# Designing a minibinder against a cyclic nucleotide-binding protein

The target was a cyclic nucleotide-binding domain-containing protein from Calditrichota. Its site combined a largely hydrophobic helical surface with an exposed β-strand edge, bordered by charged residues.

Target sequence: MFQITEVLKKVPFFQALDQEAIHYVVDKLKYKAYQKEEVICHAGDPGDKMFIIINGQVKVAVYSPDNEENVIAHLGSGDHFGEMALLTGEPRSASVITTQAAEMFILDKTNFDEVIDRYPSITLSMGKVMSRRLRRILQKTSGTKARVTAVTGSLTDRSLADILKFCEINYLNGTLKLSQNGSTGIFEYERGELRQVQLGELPEDQALDEMLGWQNGMFSIEPYALEMDGLNGSVPTFEVETETAPEPQPDAPAETPDLDNILVVNNSVVVQKMLERALTQNRWDVHIVNTSEKAHHLAQLRKPGLIISGTKLPDGSGVDLLKELRRHSNAPFLFLTEDRNKALIQSQVKNYGNVFFTDSQAIPDILRTVQEIREQFGQ

Starting binder, 67 residues: DYSTWNLTHEFEDTDEKGNVTEHKVTTELKIKKDSKYFKFAFFILLAKLIDKVIEVIIKIIKKRKKK

Folding the sequences together gives this model.
Amino acid sequence: MFQITEVLKKVPFFQALDQEAIHYVVDKLKYKAYQKEEVICHAGDPGDKMFIIINGQVKVAVYSPDNEENVIAHLGSGDHFGEMALLTGEPRSASVITTQAAEMFILDKTNFDEVIDRYPSITLSMGKVMSRRLRRILQKTSGTKARVTAVTGSLTDRSLADILKFCEINYLNGTLKLSQNGSTGIFEYERGELRQVQLGELPEDQALDEMLGWQNGMFSIEPYALEMDGLNGSVPTFEVETETAPEPQPDAPAETPDLDNILVVNNSVVVQKMLERALTQNRWDVHIVNTSEKAHHLAQLRKPGLIISGTKLPDGSGVDLLKELRRHSNAPFLFLTEDRNKALIQSQVKNYGNVFFTDSQAIPDILRTVQEIREQFGQ
Amino acid sequence: DYSTWNLTHEFEDTDEKGNVTEHKVTTELKIKKDSKYFKFAFFILLAKLIDKVIEVIIKIIKKRKKK
Repeated sequence: MFQITEVLKKVPFFQALDQEAIHYVVDKLKYKAYQKEEVICHAGDPGDKMFIIINGQVKVAVYSPDNEENVIAHLGSGDHFGEMALLTGEPRSASVITTQAAEMFILDKTNFDEVIDRYPSITLSMGKVMSRRLRRILQKTSGTKARVTAVTGSLTDRSLADILKFCEINYLNGTLKLSQNGSTGIFEYERGELRQVQLGELPEDQALDEMLGWQNGMFSIEPYALEMDGLNGSVPTFEVETETAPEPQPDAPAETPDLDNILVVNNSVVVQKMLERALTQNRWDVHIVNTSEKAHHLAQLRKPGLIISGTKLPDGSGVDLLKELRRHSNAPFLFLTEDRNKALIQSQVKNYGNVFFTDSQAIPDILRTVQEIREQFGQ
Repeated sequence: DYSTWNLTHEFEDTDEKGNVTEHKVTTELKIKKDSKYFKFAFFILLAKLIDKVIEVIIKIIKKRKKK
């Protein structure tokens, strides 16, 4: 019996996918065999599919106006090509020709768009392949100096909170810089984890709070390499302690939830900081942990009257956390959901009471939902 | 209703005589503020950059052949 999923996991394109995702993609692949010296794509063609080489070899070539061939790459088994035109919507930049007989899987544009929408983690593998390709192309130059790669834009067009989240989900290994009125803020990232925040001489928390209030200026995302995929340390378990040891508090009455005593369970440092800021501005007593295990332990000690949890945690899911906590508590439980996962989470917990869901993970929507919960409990 | 993102990459080419030519390649992407494809902005920009870098490399190769 052929174990196609085990073979495909060795292909860089599939490396960030679990078994379910690989089976989904395999169902959308087509197969074709090519003879030696067969042109697979011409430069200038519309990009309507990508190719994954099962076996054989191809060359990637660009032709000058005088028909002189310039071979810029050789690709073999496990390599893929054609995805750039799918991503950009622009015509193919090069011709691809077999240099020996080859067999390929083919993914058309419609199915490609469905795959990347459903399994965004595939972009980690794509970034690695694209960065390697760029490095190989640049090897045709004789320069030795490293140069800064920068993604830039305006804070007027996109909030700092969105940019910080972008750096997190793309596993940035590098620096985010902000500039406003001569001030420069610096955020140091390691594989999507925010490690350091600097703005002048300000303490780190004050620096972050100050910059979160900036509504104009420029940003610059400067990865240390041409990749943001973070696969170079994929799936580490991080425990991010966001706070001090819990201070003892009086026990809340068992029958009436103390909605001012809030436990937040979330693995994103950005979400943690923004929620802490927003919730403490309402004079609520907020404690933040980053794992299900810590949440369970702290919930027993502090008996929170409101629990706010991410759907995905390093050591399990928010659904699993809800199930564990319901053995001892019926406190209101709010999932930090968004459009893509709200219905799924709702279905998984439909048999539990006092469970609530955000419309999005934006702070105003979270606060609105918290206020709705408080109104439901007469507060 | 759109945010504009740019990707810039700089590199050098040194010829046979030791002359250094610096190249700066910039690509632009306009993306809707509520787009679900926002998380792919870097990869789209990188794809556009690779196309432009290829154009530059071809020009460099042609220059070398004229010598």

The binder's first strand paired with the target strand around A150 and T152, its helix lay against target M84, M130 and L134, and the loop before that helix reached target I116 and T123. All structures and effects on binding described here were computed rather than measured. Each mutant was compared with the parent sequence, meaning the best design up to that point, and all mutations were in the binder.

## 1. I58→F + K62→G

The mutant I58→F + K62→G was predicted to be neutral, so the parent sequence stayed. Late in the binder helix, I58 had touched target V62, whereas phenylalanine lay against target N70 and I72. Glycine removed only a glancing contact with target S64. Exchanging one peripheral contact for another may have left little net difference.

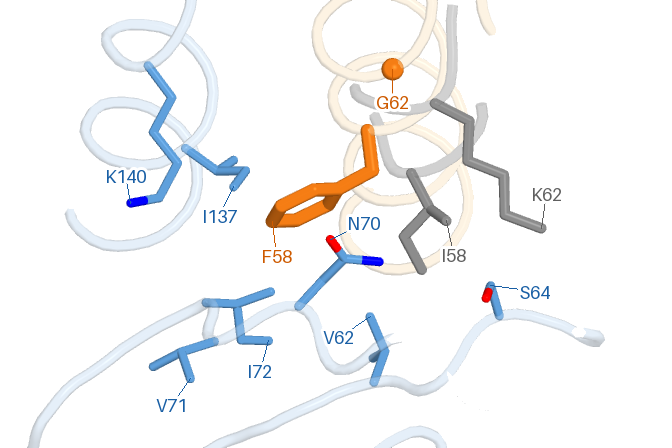
I58→F + K62→G near target V62, S64, N70 and I72, with old side chains gray, new ones orange and target residues blue. Each close-up shows one of several predicted models, with close polar atoms joined by dashes; the description keeps to bonds found in a majority of the models.

## 2. E12→R + R64→F

E12→R + R64→F ranked worse and was dropped. In the binder strand, E12 had rested against target K145 and made a backbone hydrogen bond with G143. Arginine instead sat beside target R147, bringing like charges together. Near the helix end, F64 lost the hydrogen bond from R64 to the backbone of target K140. Either the repulsion or the lost bonds could have contributed.

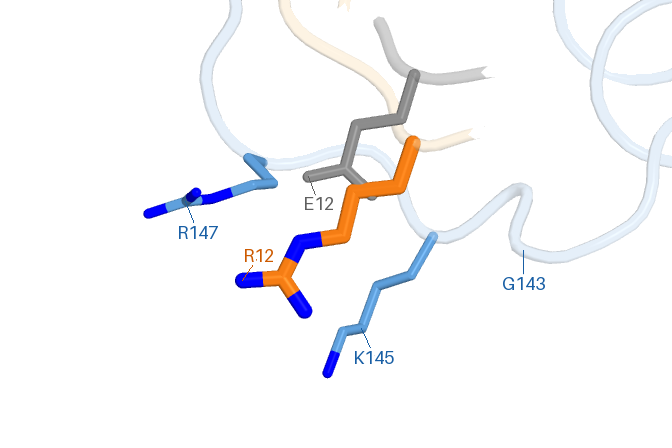
E12→R with target G143, K145 and R147.

## 3. L7→V + F42→L

A predicted loss followed L7→V + F42→L. Strand position 7 still touched target V151. Early in the helix, however, leucine at 42 gave up target V151, keeping F166 and M228 and adding N170. Both mutations shrank side chains around V151, which may have left this hydrophobic patch less well filled.

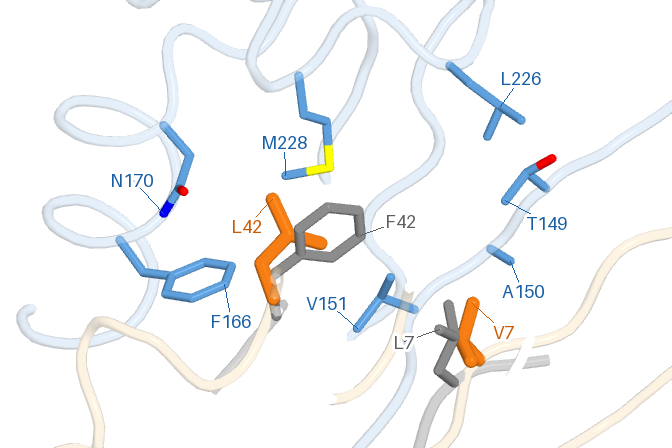
L7→V + F42→L with target V151, F166, N170 and M228.

## 4. F40→H + F42→L

The mutant F40→H + F42→L came out behind in the prediction. In the binder loop, histidine retained the contacts of F40 with target I116 and T123, added P120 and hydrogen-bonded to the I116 backbone. Binder L42 again lost target V151. A polar ring may have suited these surroundings poorly, but the leucine, shared with the previous mutant, could also explain the result.

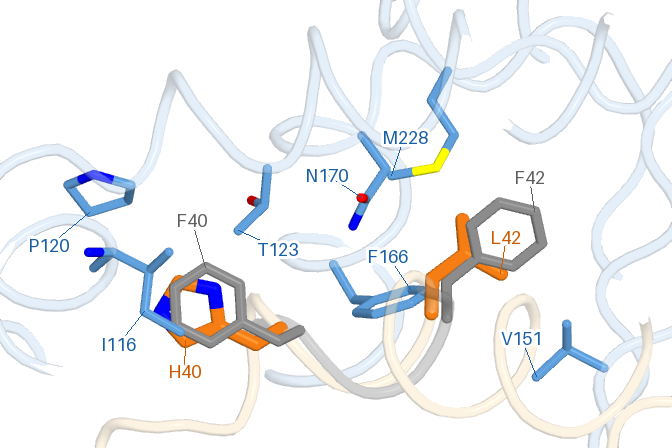
F40→H + F42→L with target I116, P120, T123, V151 and F166.

## 5. K33→T + F40→W

Together, K33→T + F40→W were predicted to be deleterious. Threonine in the binder loop kept the backbone hydrogen bond to target R158 but lost the lysine's contact with D157. Tryptophan preserved contacts with target I116 and T123 and also reached M126. The larger ring may have strained the loop, since binder K39 lost its backbone bond to target N170, although the missing lysine could have mattered too.

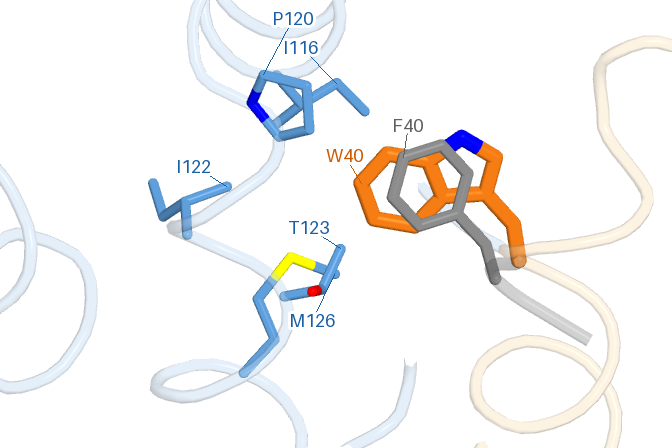
F40→W with target I116, T123 and M126.

## 6. S3→E + F42→Y

With S3→E + F42→Y, the binder was predicted to bind more tightly, and this mutant became the parent sequence. Near the start of the strand, S3 had touched target D157; glutamate kept that contact and formed a salt bridge with R158. Tyrosine at 42 lost target F166, retained V151 and M228, and hydrogen-bonded to the L226 backbone. Complementary charge and a ring bearing a hydroxyl were both plausible benefits, but neither was tested alone.

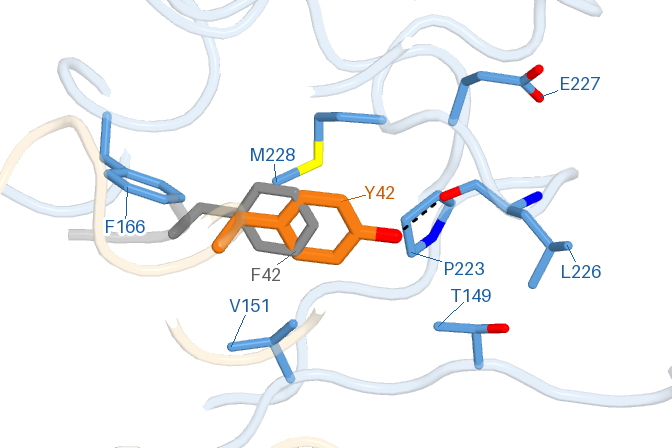
F42→Y with target V151, F166, L226 and M228.

## 7. K39→P + F40→Q

K39→P + F40→Q ranked worse than the new parent sequence. Proline preserved the loop's backbone bond to target N170 and touched I169. Binder F40 had nestled among target L87, I116 and T123, but glutamine reached only T123. Losing that hydrophobic contact was a likely cost, and proline may also have constrained the loop.

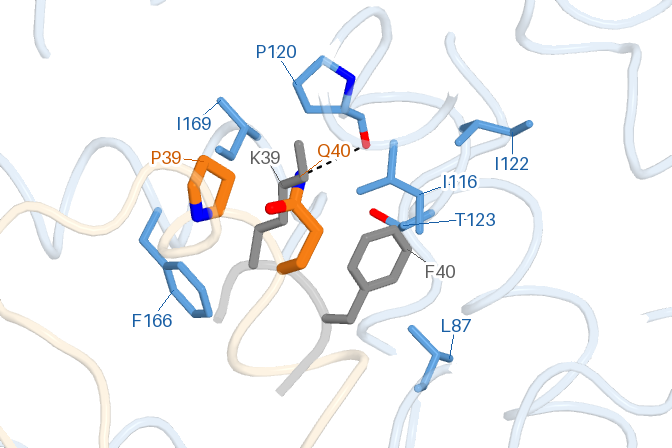
K39→P + F40→Q with target L87, I116, T123 and I169.

## 8. W5→Y + R64→K

The mutant W5→Y + R64→K was predicted to bind far more weakly. From the binder strand, W5 had reached into a hydrophobic cluster of target V151, F166, F219 and I221. Tyrosine lost V151 and I221 and leaned against target R158. Since binder position 64 only grazed the target before and after, the smaller ring at 5 seemed the likelier cause.

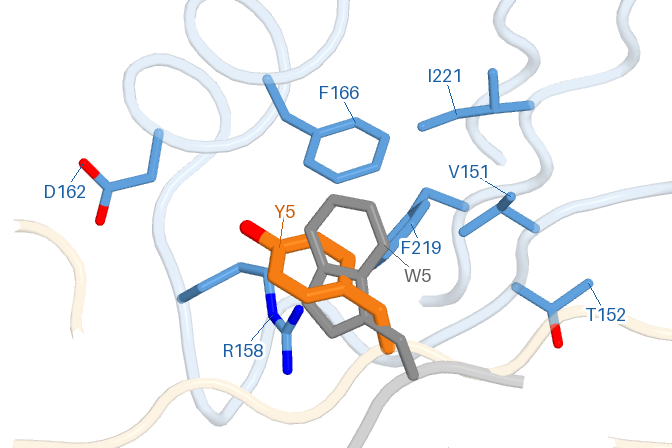
W5→Y with target V151, R158, F166, F219 and I221.

## 9. T4→Y + F38→E

T4→Y + F38→E came out about level in the prediction and was not retained. Strand residue T4 had made little contact, while Y4 bonded to target R158 through its backbone. In the loop, F38 had lain against target R158 and F166; glutamate instead touched I169 and formed a salt bridge with K165. The new polar interactions may have offset the lost aromatic packing.

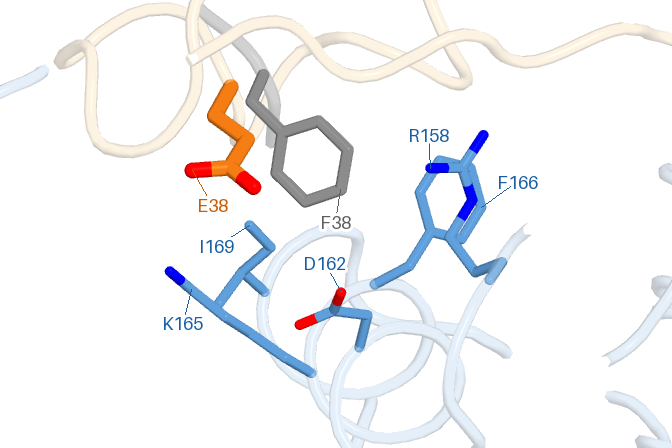
F38→E with target R158, K165, F166 and I169.

## 10. E3→Y + V56→A

The pair E3→Y + V56→A brought a predicted loss. Tyrosine stayed against target D157 and R158 but could not reproduce the glutamate's salt bridge to R158. Helix position 56 had no lasting target contact in either form. This suggested a role for charge at position 3, though an effect of alanine within the binder remained possible.

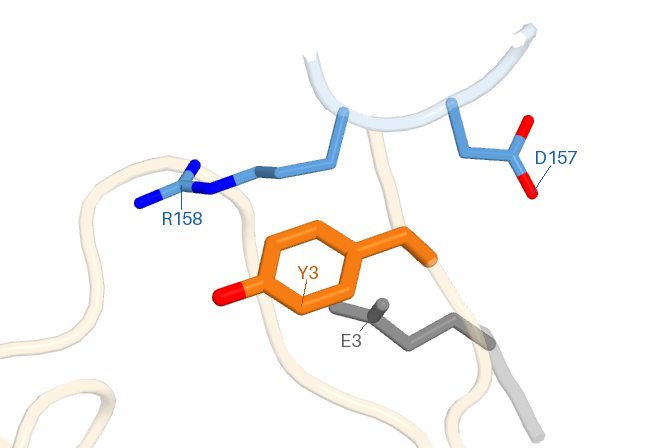
E3→Y with target D157 and R158.

## 11. K36→A + Y42→H

Weaker binding was predicted for K36→A + Y42→H. Alanine removed a salt bridge between the binder loop and target D113. Histidine at 42 contacted target N170 and P223, giving up the tyrosine's packing with V151 and M228 and its bond to L226. Each mutation sacrificed plausible sources of stability, so their shares could not be separated.

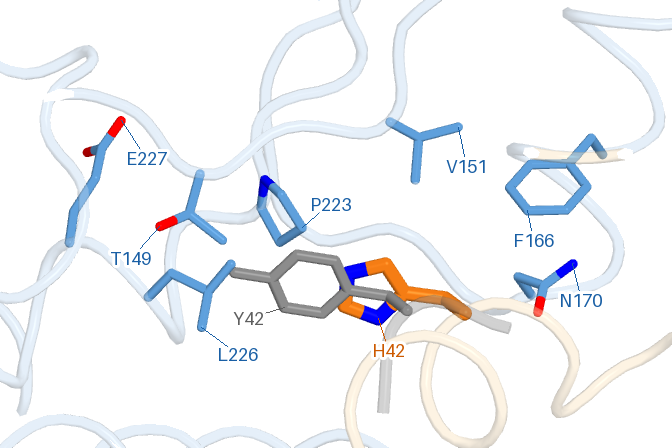
Y42→H with target V151, N170, P223 and L226.

## 12. E3→D + A41→R

E3→D + A41→R came out far behind in the prediction. The shorter aspartate still paired with target R158, but its charge lay close to target D157. At the start of the helix, arginine touched target F166, as alanine had. Repulsion at 3 or a bulky, charged group at 41 may have hurt, although the contacts did not clearly explain so large a loss.

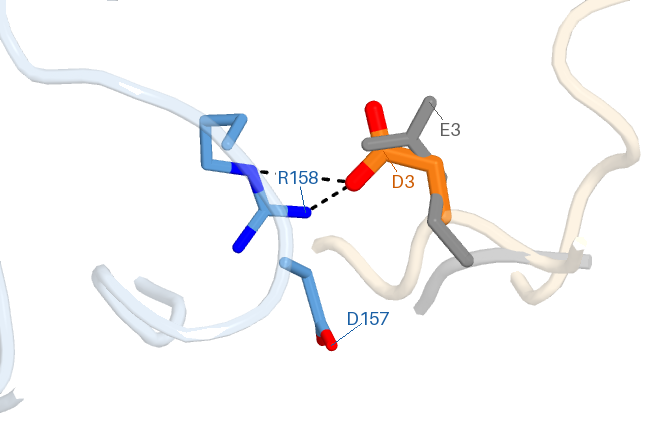
E3→D with target D157 and R158, the old binder superimposed on the new pose.

## 13. W5→Y + Y42→F

The mutant W5→Y + Y42→F ranked far worse. Tyrosine at 5 again lost target V151 and I221, and this time F166 as well. Restoring phenylalanine at 42 regained target F166 but removed the bond to L226. Large predicted losses in both mutants carrying W5→Y pointed to tryptophan as an anchor, though it was never changed alone.

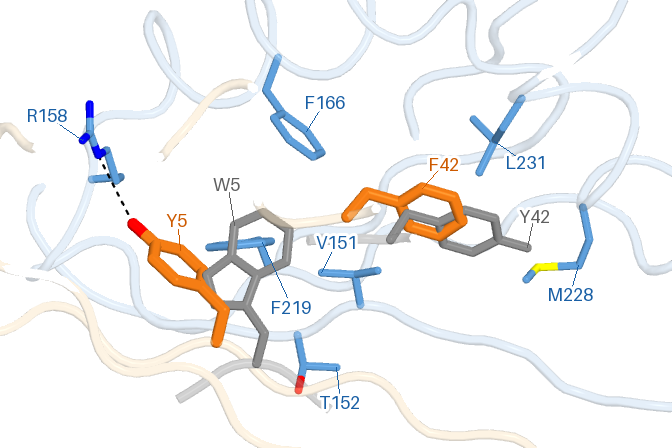
W5→Y + Y42→F with target V151, R158, F166, F219 and M228.

## 14. E10→V + I50→V

A predicted gain followed E10→V + I50→V, and both mutations entered the parent sequence. Valine at 10 kept the backbone pairing with target R147 and V148 and extended its packing from V148 to R147. In the helix, V50 touched target M130 and L134, just as isoleucine had. Valine favors β-strands and may have steadied the pairing at 10, but these modest contact changes did not establish which mutation helped.

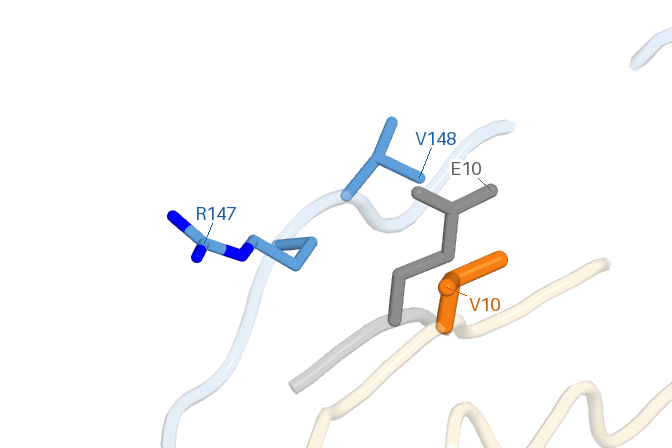
E10→V with target R147 and V148.

## 15. L7→I + F40→N

L7→I + F40→N was predicted to be strongly deleterious relative to the updated parent sequence. Isoleucine in the strand kept target T149 and V151 but lost A150. Binder F40 had contacted target L87, I116, T123 and M126, whereas asparagine retained only L87. Neighboring binder residues K36 and Y37 also lost their bonds to target D113, suggesting that a small polar side chain unsettled the loop.

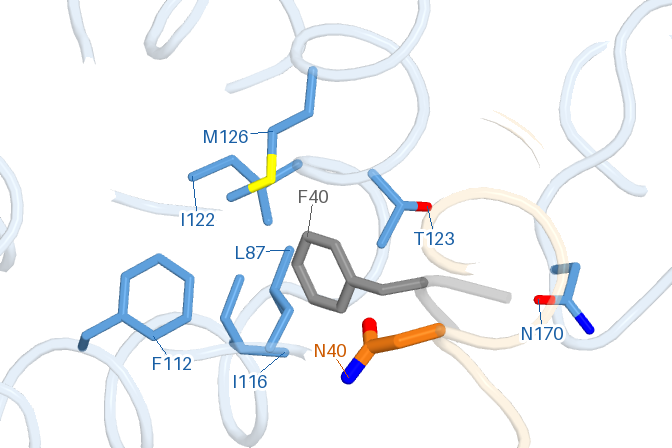
F40→N with target L87, I116, T123 and M126.

## 16. F11→W + V53→W

The mutant F11→W + V53→W ranked worse. In the strand, F11 had touched target L138 and T144, but tryptophan kept only T144. In the helix, W53 exchanged the valine's contact with target L134 for I137 and L138. The enlarged side chains may have competed for the space around L138.

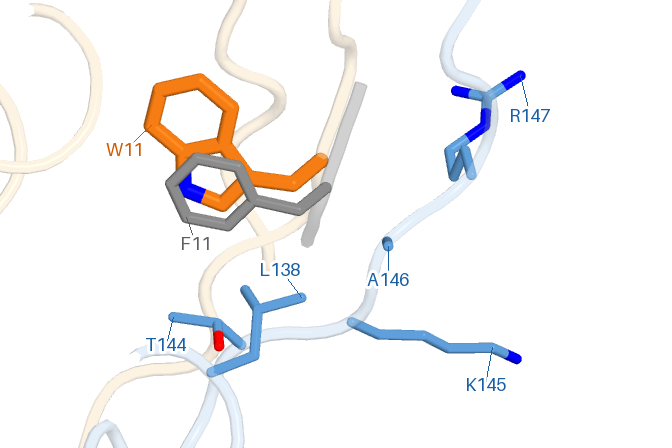
F11→W with target L138, T144 and R147.

## The resulting design

The best design overall was mutant 14, carrying S3→E + E10→V + F42→Y + I50→V. It ranked far better than the starting binder, and its interface was predicted with confidence.

Final sequence: DYETWNLTHVFEDTDEKGNVTEHKVTTELKIKKDSKYFKFAYFILLAKLVDKVIEVIIKIIKKRKKK

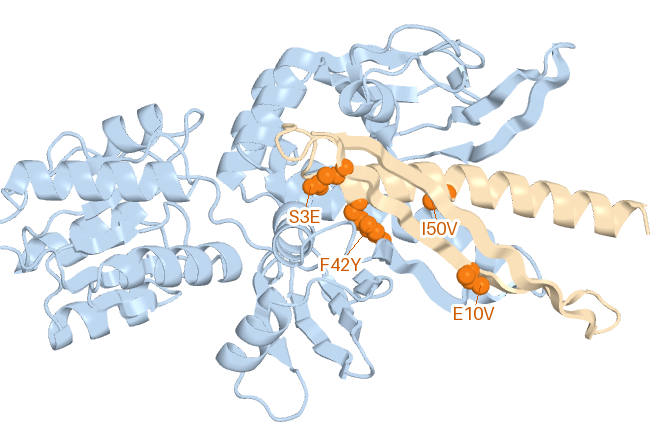
The final complex, with the target pale blue, the binder pale orange and side chains that differ from the start as orange spheres.

## What this target wanted from a binder

The predictions favored a binder strand paired along target G143 to T152, alongside a helix presenting hydrophobic F43, L46, V50 and I54 to the surface around target M84, M130, L134 and I137. Because mutations came in pairs, preferences at single positions remained inferences.

Aromatic side chains appeared to carry the interface: tryptophan at binder position 5 against target V151, F166 and F219; phenylalanine at 40 against target L87, I116 and M126; and tyrosine at 42 against target V151. The tyrosine's bond to target L226 was absent from the final model, so its ring packing seemed the more durable feature. The predictions also favored glutamate at 3 beside target R158, and valines at 10 and 50 taken together, while positions 38 and 58 tolerated the changes tried.

The mutants that fell behind suggested avoiding a smaller ring at 5, polar or larger residues at 40, leucine or histidine at 42, tyrosine or aspartate at 3, arginine at 12 or 41, and paired tryptophans at 11 and 53.